# Editing a minibinder against a DUF2007 domain-containing protein

The target was a DUF2007 domain-containing protein from Pseudomonadota, possibly a single domain of it.

Target sequence: MLLIYTAANLMEAQLLVGLLARAGIAAEVMNRYAQGATGELPVDQARPQIWLERDSDKSRALEIVRDYEATPATSDWIYCRHCRERNPDNFELCWKCGEPLQG

Starting binder sequence: SRSIIRALFRLIQIASGKNQRYFSSGLGNEDESRLGYFSEDIIEQFIEQLEQEPDSEEVRMALFMLRRILKRLQQ

The two are predicted to dock like this:
Amino acid sequence: MLLIYTAANLMEAQLLVGLLARAGIAAEVMNRYAQGATGELPVDQARPQIWLERDSDKSRALEIVRDYEATPATSDWIYCRHCRERNPDNFELCWKCGEPLQG
Amino acid sequence: SRSIIRALFRLIQIASGKNQRYFSSGLGNEDESRLGYFSEDIIEQFIEQLEQEPDSEEVRMALFMLRRILKRLQQ
């Protein structure tokens, strides 16, 4: 097994495992809070780690991780015509009022 | 909580196809259902984590999207 990424939180770790699985790459999350549940002196914030099952997938997995990290964490915005609330530009309905958003 | 929101907005960008290089080579016509590679269990875990976060506009946006994705997967 090979460590390829330390995620900021469990949600990011699960997202990356899903992306890797879609590419046919077996990986698992090693979750330090299952070990760090001692609760007394966490040496290092219990951040989840992603481990490849097969070392031969390393190059493909690192490419996926690199492209994930290159994806912007922010979205372009569109504004609801009804309530003027901002929405990510890929929403179909306004998150606040439920009215359809127009492209 | 900001790092959780950043991961979700990256998910939204990936689901919208802005990073399609990895998905189109292996999937045929699943490009429009790009969220299908996340199982119902994973989406439920995302929702549960966000429900434990302090209430905010960004958390509300993310929950709205995830709940709609979950509905589509359950159909």

Every structure here was computed, and every binding outcome was a prediction drawn from a modelled interface, not a measurement.

## Round 1: Y37→W, M61→F, M65→V

With Y37→W, M61→F and M65→V engineered into the binder, the target was predicted to find it a looser partner. Loop residue Y37 had rested against target R22. On binder helix 4, M61 had nestled among target W77, R86, P88 and W95, and M65 had met target F91. The variant could not be placed reliably, so its contacts were unknown. Rigid phenylalanine may have fitted worse than flexible methionine, but no edit was isolated. The starting design remained the parent sequence.

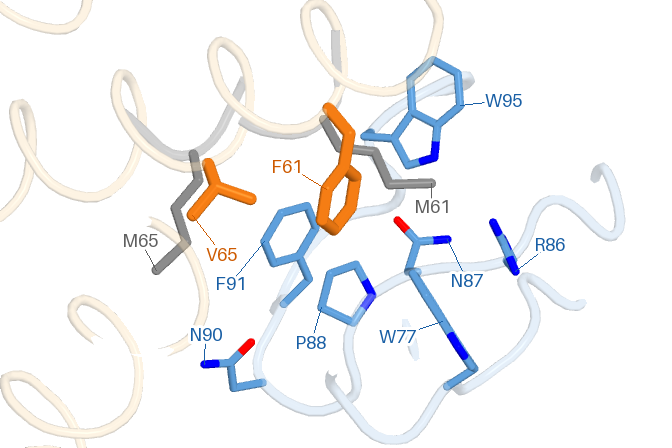
M61→F and M65→V laid onto the earlier design's pose near target W77, P88, F91 and W95, with old side chains gray, new ones orange and target residues blue. Throughout, dashed lines are the polar contacts of just the one model drawn; the text follows the consensus of the predictions, so the two can differ.

## Round 2: F64→V

Predicted binding after F64→V: about unchanged, tentatively. From helix 4, F64 had spanned target F91, L93, C94 and W95, whereas the smaller valine reached only W95. The binder also moved, trading contacts along helix 1, which may have offset the loss. The edit was not kept.

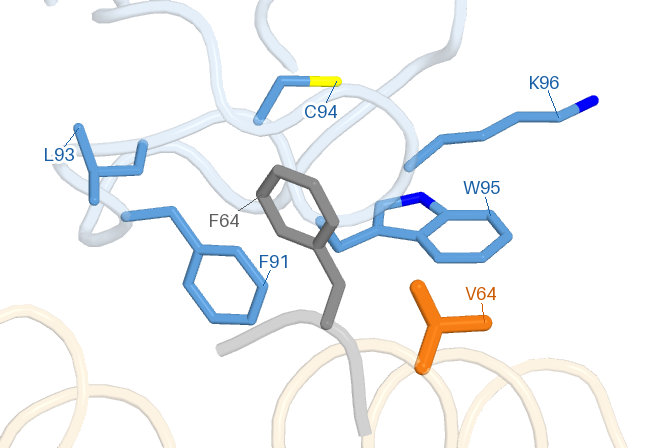
F64→V beside target F91, L93, C94 and W95.

## Round 3: E57→P

For E57→P, predicted binding improved relative to the parent sequence. Early in helix 4, the glutamate had formed a salt bridge with target R86 but also sat near the like charge of target E85. Proline gave up both and lay against target W95. Relieving the repulsion and setting a nonpolar ring against tryptophan probably outweighed the lost bridge. The edit was carried forward.

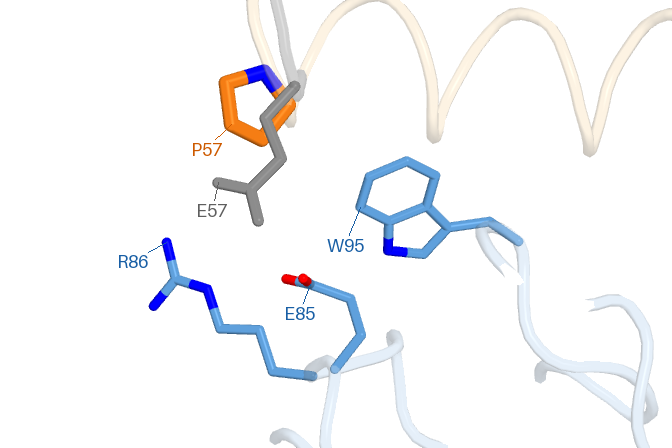
E57→P near target E85, R86 and W95.

## Round 4: Q13→R, F38→I, Q49→W

Following Q13→R, F38→I and Q49→W, the modelled complex showed severely impaired binding. On helix 1, Q13 had touched target T71 and hydrogen-bonded to the target's T74 backbone. Loop residue F38 had covered target L15 and G18. On helix 3, Q49 had lain against target L10 and M11, hydrogen-bonding to the M11 backbone and to target Q14. No dependable complex emerged, so crowding by the larger replacements for glutamine remained only a possible cause. All three edits were dropped.

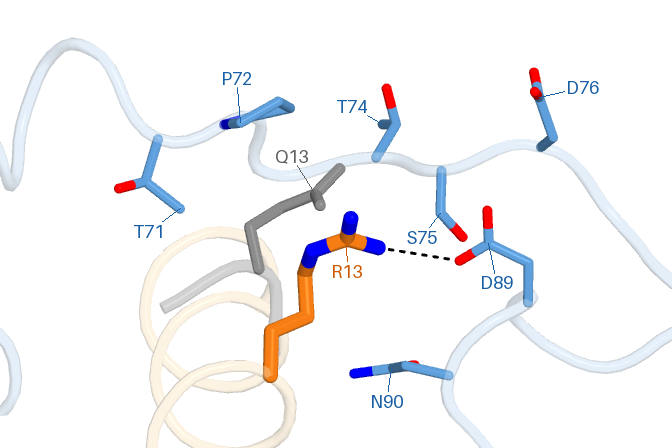
Q13→R near target T71, P72 and T74.

## Round 5: A7→T, R10→K

Once A7→T and R10→K were adopted, the binder was predicted to hold the target much more tightly. Both sat on helix 1. A7 had touched only target E12; threonine kept that contact, reached target M11 and hydrogen-bonded to target N9. Lysine stayed against target Y68, T71 and A73, while the backbone hydrogen bonds moved from target E69 and T71 to Y68 and E69.

Threonine's methyl and hydroxyl seemed suited to a partly polar site, and lysine's shorter reach may have matched the backbone carbonyls. Their shares could not be separated, and both joined the parent sequence.

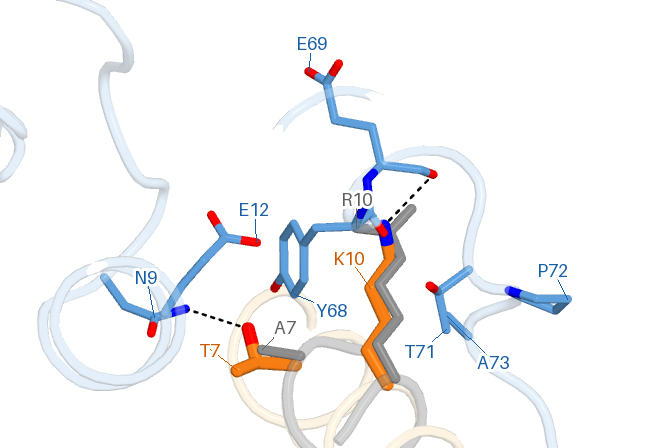
A7→T and R10→K with target N9, E12, Y68, E69 and T71.

## Round 6: Q13→N, Y22→F, N29→D

As a result of Q13→N, Y22→F and N29→D, predicted affinity fell. The shorter asparagine hydrogen-bonded to the backbone of target P72 and T74 but lost glutamine's contact with target T71. Loop residue Y22 had grazed target D67, whereas F22 found no lasting partner, and binder position 29 stayed off the interface. The binder settled differently, and its K18 lost a salt bridge to target D76. That rearrangement may have been the cost. The edits were discarded.

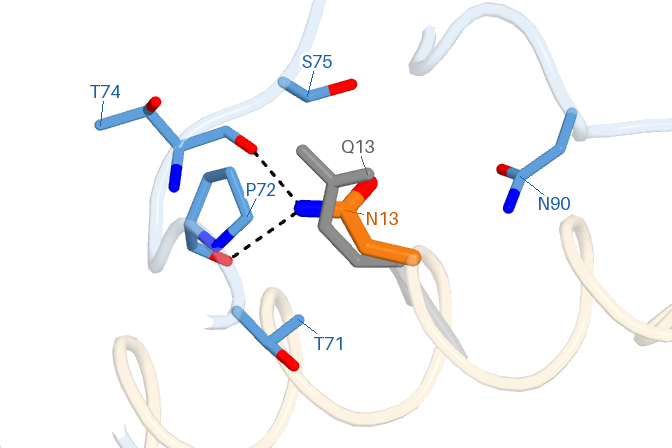
Q13→N near target T71, P72 and T74.

## Round 7: T7→V, L27→F

With T7→V and L27→F, the target was expected to find the binder a looser partner. Valine, shaped like threonine but lacking its hydroxyl, still touched target M11 and E12 but could not hydrogen-bond to target N9. The backbone of binder S3 also let go of N9. In the loop, F27 kept leucine's contact with target R22 and exchanged target A23 for I64. Weaker polar anchoring was a plausible cause, though F27 could have contributed. Neither edit was kept.

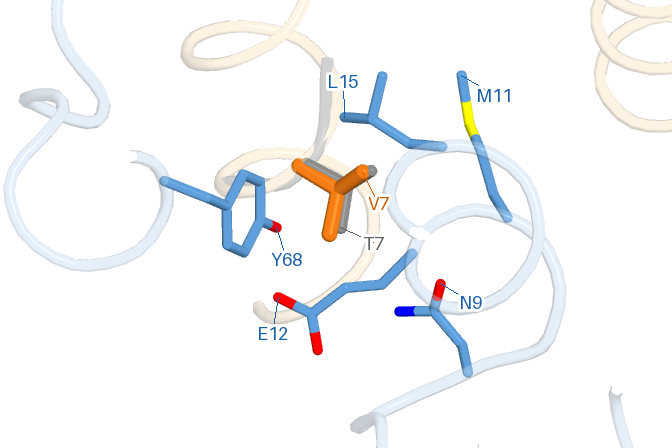
T7→V beside target N9, M11 and E12.

## Round 8: Y22→L, G26→S, Y37→L

Modelled binding after Y22→L, G26→S and Y37→L: tentatively unchanged. Among these loop residues, L22 went beyond tyrosine's faint contact with target D67 to meet target L19, I64, D67 and Y68. However, S26 lost glycine's light touch on target A23, and L37 held target R22 but released L19. Gains and losses may have cancelled, and the parent sequence stood.

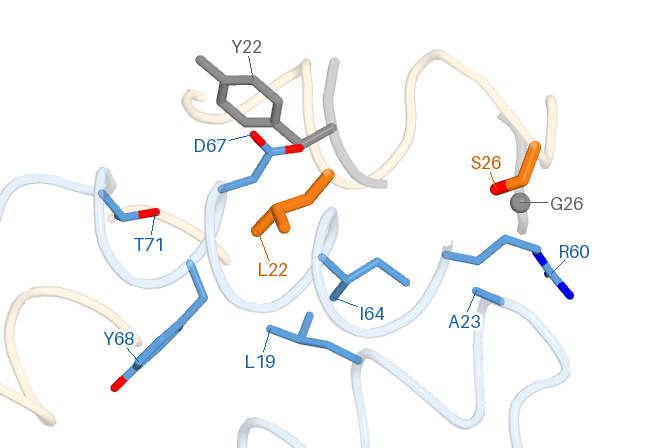
Y22→L and G26→S near target L19, A23, I64, D67 and Y68.

## Round 9: K10→M, K18→F, E58→D

For K10→M, K18→F and E58→D, predicted binding deteriorated sharply against the parent sequence. Methionine lay against target L15, Y68 and T71 but could not reproduce lysine's hydrogen bonds to the target's Y68 and E69 backbone. In the loop, F18 forfeited the salt bridges to target D76 and D89. On helix 4, D58 preserved the bridge to target R86. The binder shifted, and its S3 and I4 left target N9. Losing the lysines seemed the likeliest explanation, though neither was tested alone. The variant was set aside.

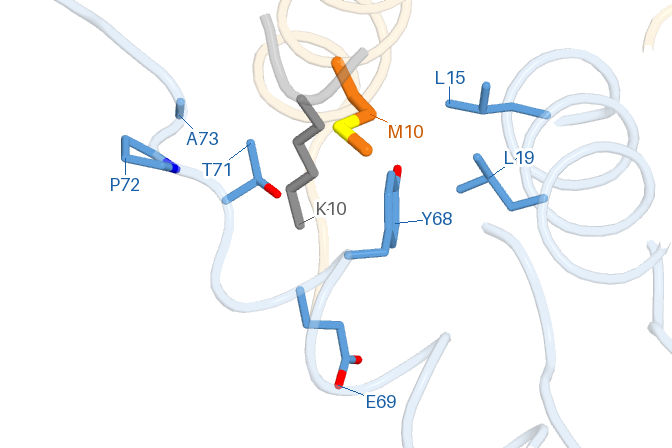
K10→M among target L15, Y68, E69 and T71.

## Round 10: S3→E

Following S3→E, the complex showed essentially unchanged predicted binding. Near the start of helix 1, serine had hydrogen-bonded to target N9 through both side chain and backbone. Glutamate leaned on target A8 instead, suggesting that those bonds were replaceable. Serine was retained.

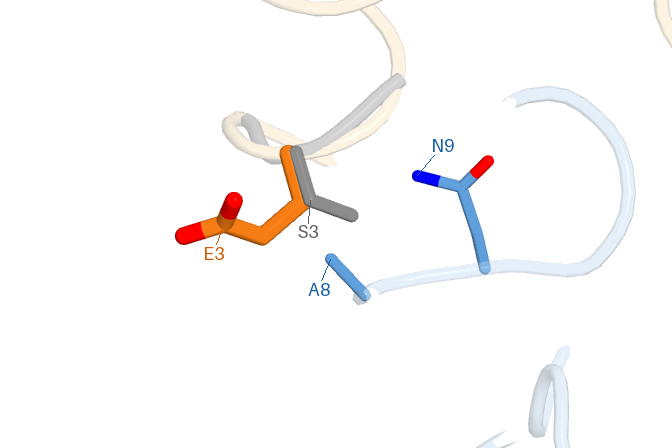
S3→E beside target A8 and N9.

## Round 11: Y22→F, Q45→S, L66→F

Once Y22→F, Q45→S and L66→F were in place, the binder was computed to bind more tightly. Where tyrosine had only brushed target D67, F22 settled against target L19, D67 and Y68, and its backbone hydrogen-bonded to target R22. On helix 3, S45 preserved glutamine's hydrogen bond to target Q14. On helix 4, F66 just reached target M11, where leucine had made no lasting contact.

The seated ring may have helped, but the same Y22→F edit had not engaged in round 6, so any benefit apparently depended on its companions. All three edits entered the parent sequence.

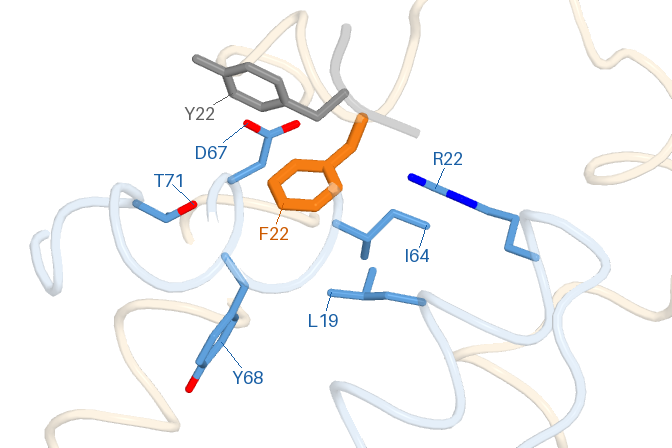
Y22→F with target L19, R22, D67 and Y68.

## Round 12: S3→E, I12→K, E44→K

As a result of S3→E, I12→K and E44→K, predicted affinity was neither gained nor lost. E3 again traded target N9 for A8. On helix 1, I12 had touched target P88; lysine instead lay along target N90 and F91, hydrogen-bonded to the N90 backbone and formed a salt bridge with target E92. Binder position 44 stayed clear of the target. Losses elsewhere, including the bond from binder T7 to target N9, may have balanced these gains. Nothing was carried forward.

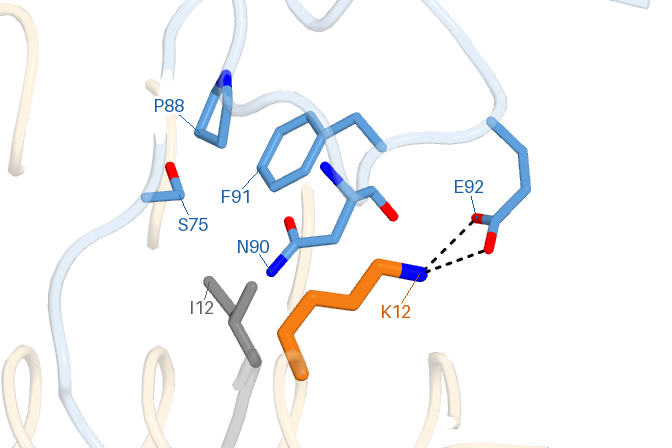
I12→K near target P88, N90, F91 and E92.

## Round 13: L11→M, I14→V, E30→D

With L11→M, I14→V and E30→D built in, the binder was predicted to be a looser partner. On helix 1, methionine kept leucine's contact with target L15 and added target M11. I14 had bridged target L19 and T71, but valine, one carbon smaller, only skimmed T71. Neither residue at binder position 30 engaged steadily. Underfilling at position 14 was a reasonable but unisolated explanation. The edits were dropped.

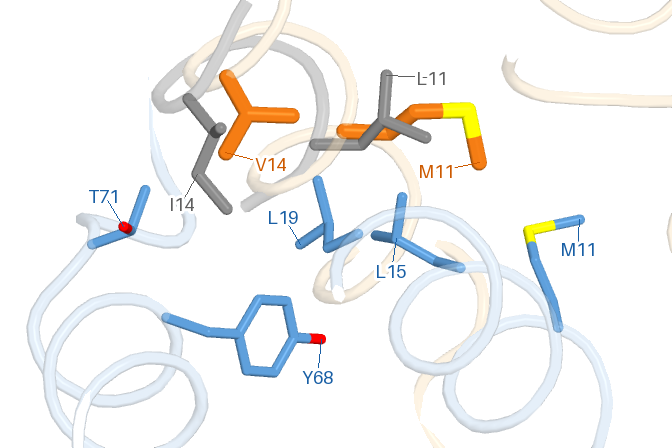
L11→M and I14→V near target M11, L15, L19 and T71.

## Round 14: I12→K

Predicted binding after I12→K alone: unchanged, tentatively. Lysine again left target P88 for N90, F91 and the salt bridge with E92. Meanwhile binder T7 lost its bond to target N9, and binder F9 exchanged target T74 and S75 for F91. The edit apparently redistributed contacts without net benefit, and isoleucine stayed.

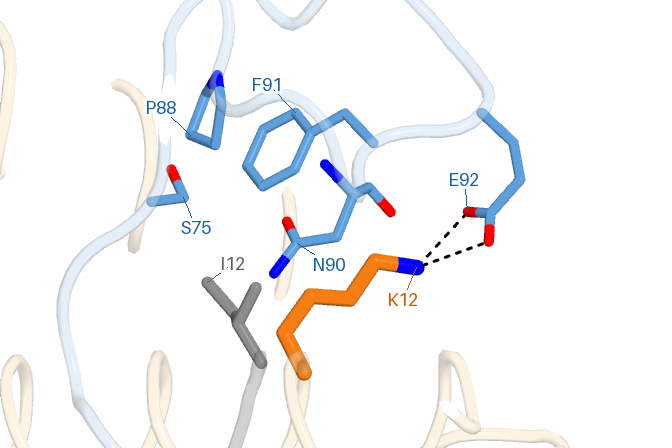
I12→K with target S75, P88, N90, F91 and E92.

## Round 15: F9→K, K18→H, Q49→H

For F9→K, K18→H and Q49→H, modelled binding deteriorated relative to the parent sequence. From helix 1, the F9 ring had covered target A73, T74, S75 and W77; lysine reached only A73. H18, probably mostly uncharged, lost the salt bridges to target D76 and D89. H49 touched only target L10, giving up glutamine's hydrogen bonds to target M11 and Q14. The binder also moved. Any of these losses could have mattered, and no edit was kept.

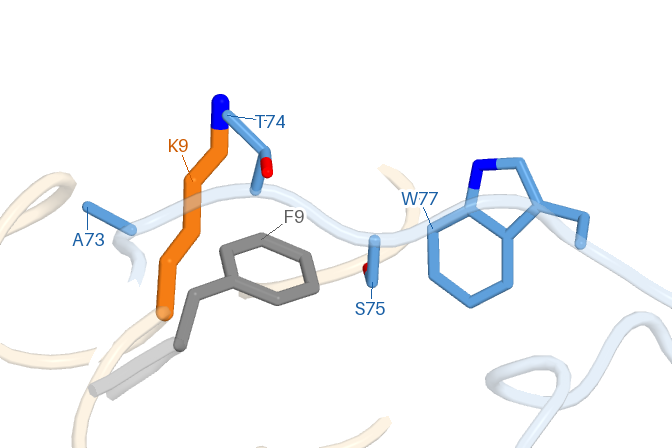
F9→K beside target A73, T74, S75 and W77.

## Round 16: S3→E, M65→Y

Following S3→E and M65→Y, the complex showed about the same predicted binding. E3 once more moved from target N9 to A8, and tyrosine took over methionine's contact with target F91, suggesting room for a ring there. Binder E58 lost its salt bridge to target R86 without evident cost. The parent sequence was left as it was.

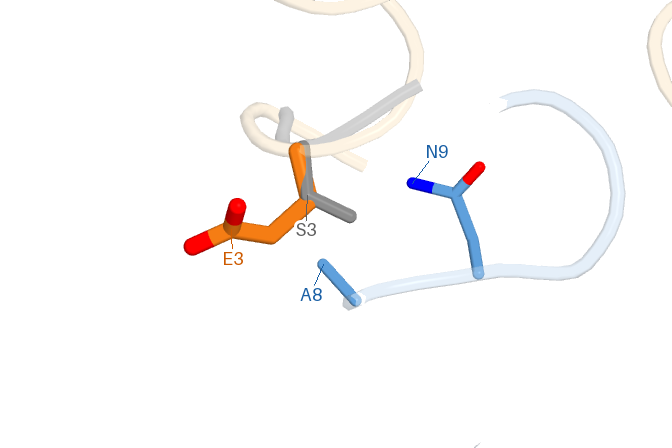
S3→E next to target A8 and N9.

## The final design

The best design came from round 11 and carried A7→T, R10→K, Y22→F, Q45→S, E57→P and L66→F. It was predicted to bind far better than the starting design, with a confidently modelled interface.

Final binder sequence: SRSIIRTLFKLIQIASGKNQRFFSSGLGNEDESRLGYFSEDIIESFIEQLEQEPDSPEVRMALFMFRRILKRLQQ

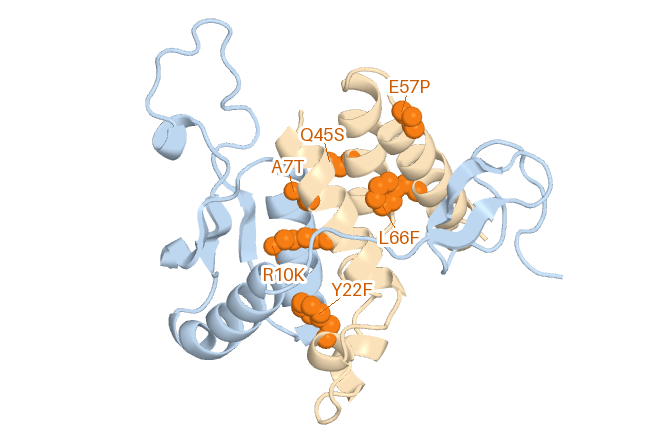
The whole final complex, with the target pale blue, the binder pale orange and the side chains that differ from the start as orange spheres.

## What this target wants from a binder

On binder helix 1, the predictions favored threonine at position 7, between target N9, M11 and E12, and lysine at 10, donating hydrogen bonds to the target's Y68 and E69 backbone. They also favored keeping aromatic F9 over target A73 to W77, Q13 against target T71, and the full length of I14 toward target L19.

In the following loop, they favored a positive charge at binder position 18, facing target D76 and D89, and, in the right context, phenylalanine at 22 against target L19 and Y68. On helix 3, they favored the hydrogen-bonding amide of Q49 beside target M11 and Q14. On helix 4, they favored nonpolar P57 and M61 against target W95. Binder positions 3, 12, 64 and 65 tolerated the replacements tried.

The predictions disfavored variants that removed polar groups at binder positions 7, 10 or 18, shortened I14, or replaced F9, Q13, Q49 or M61. Those edits came in groups, so these warnings were inferences; only E57→P improved predicted binding when tested alone.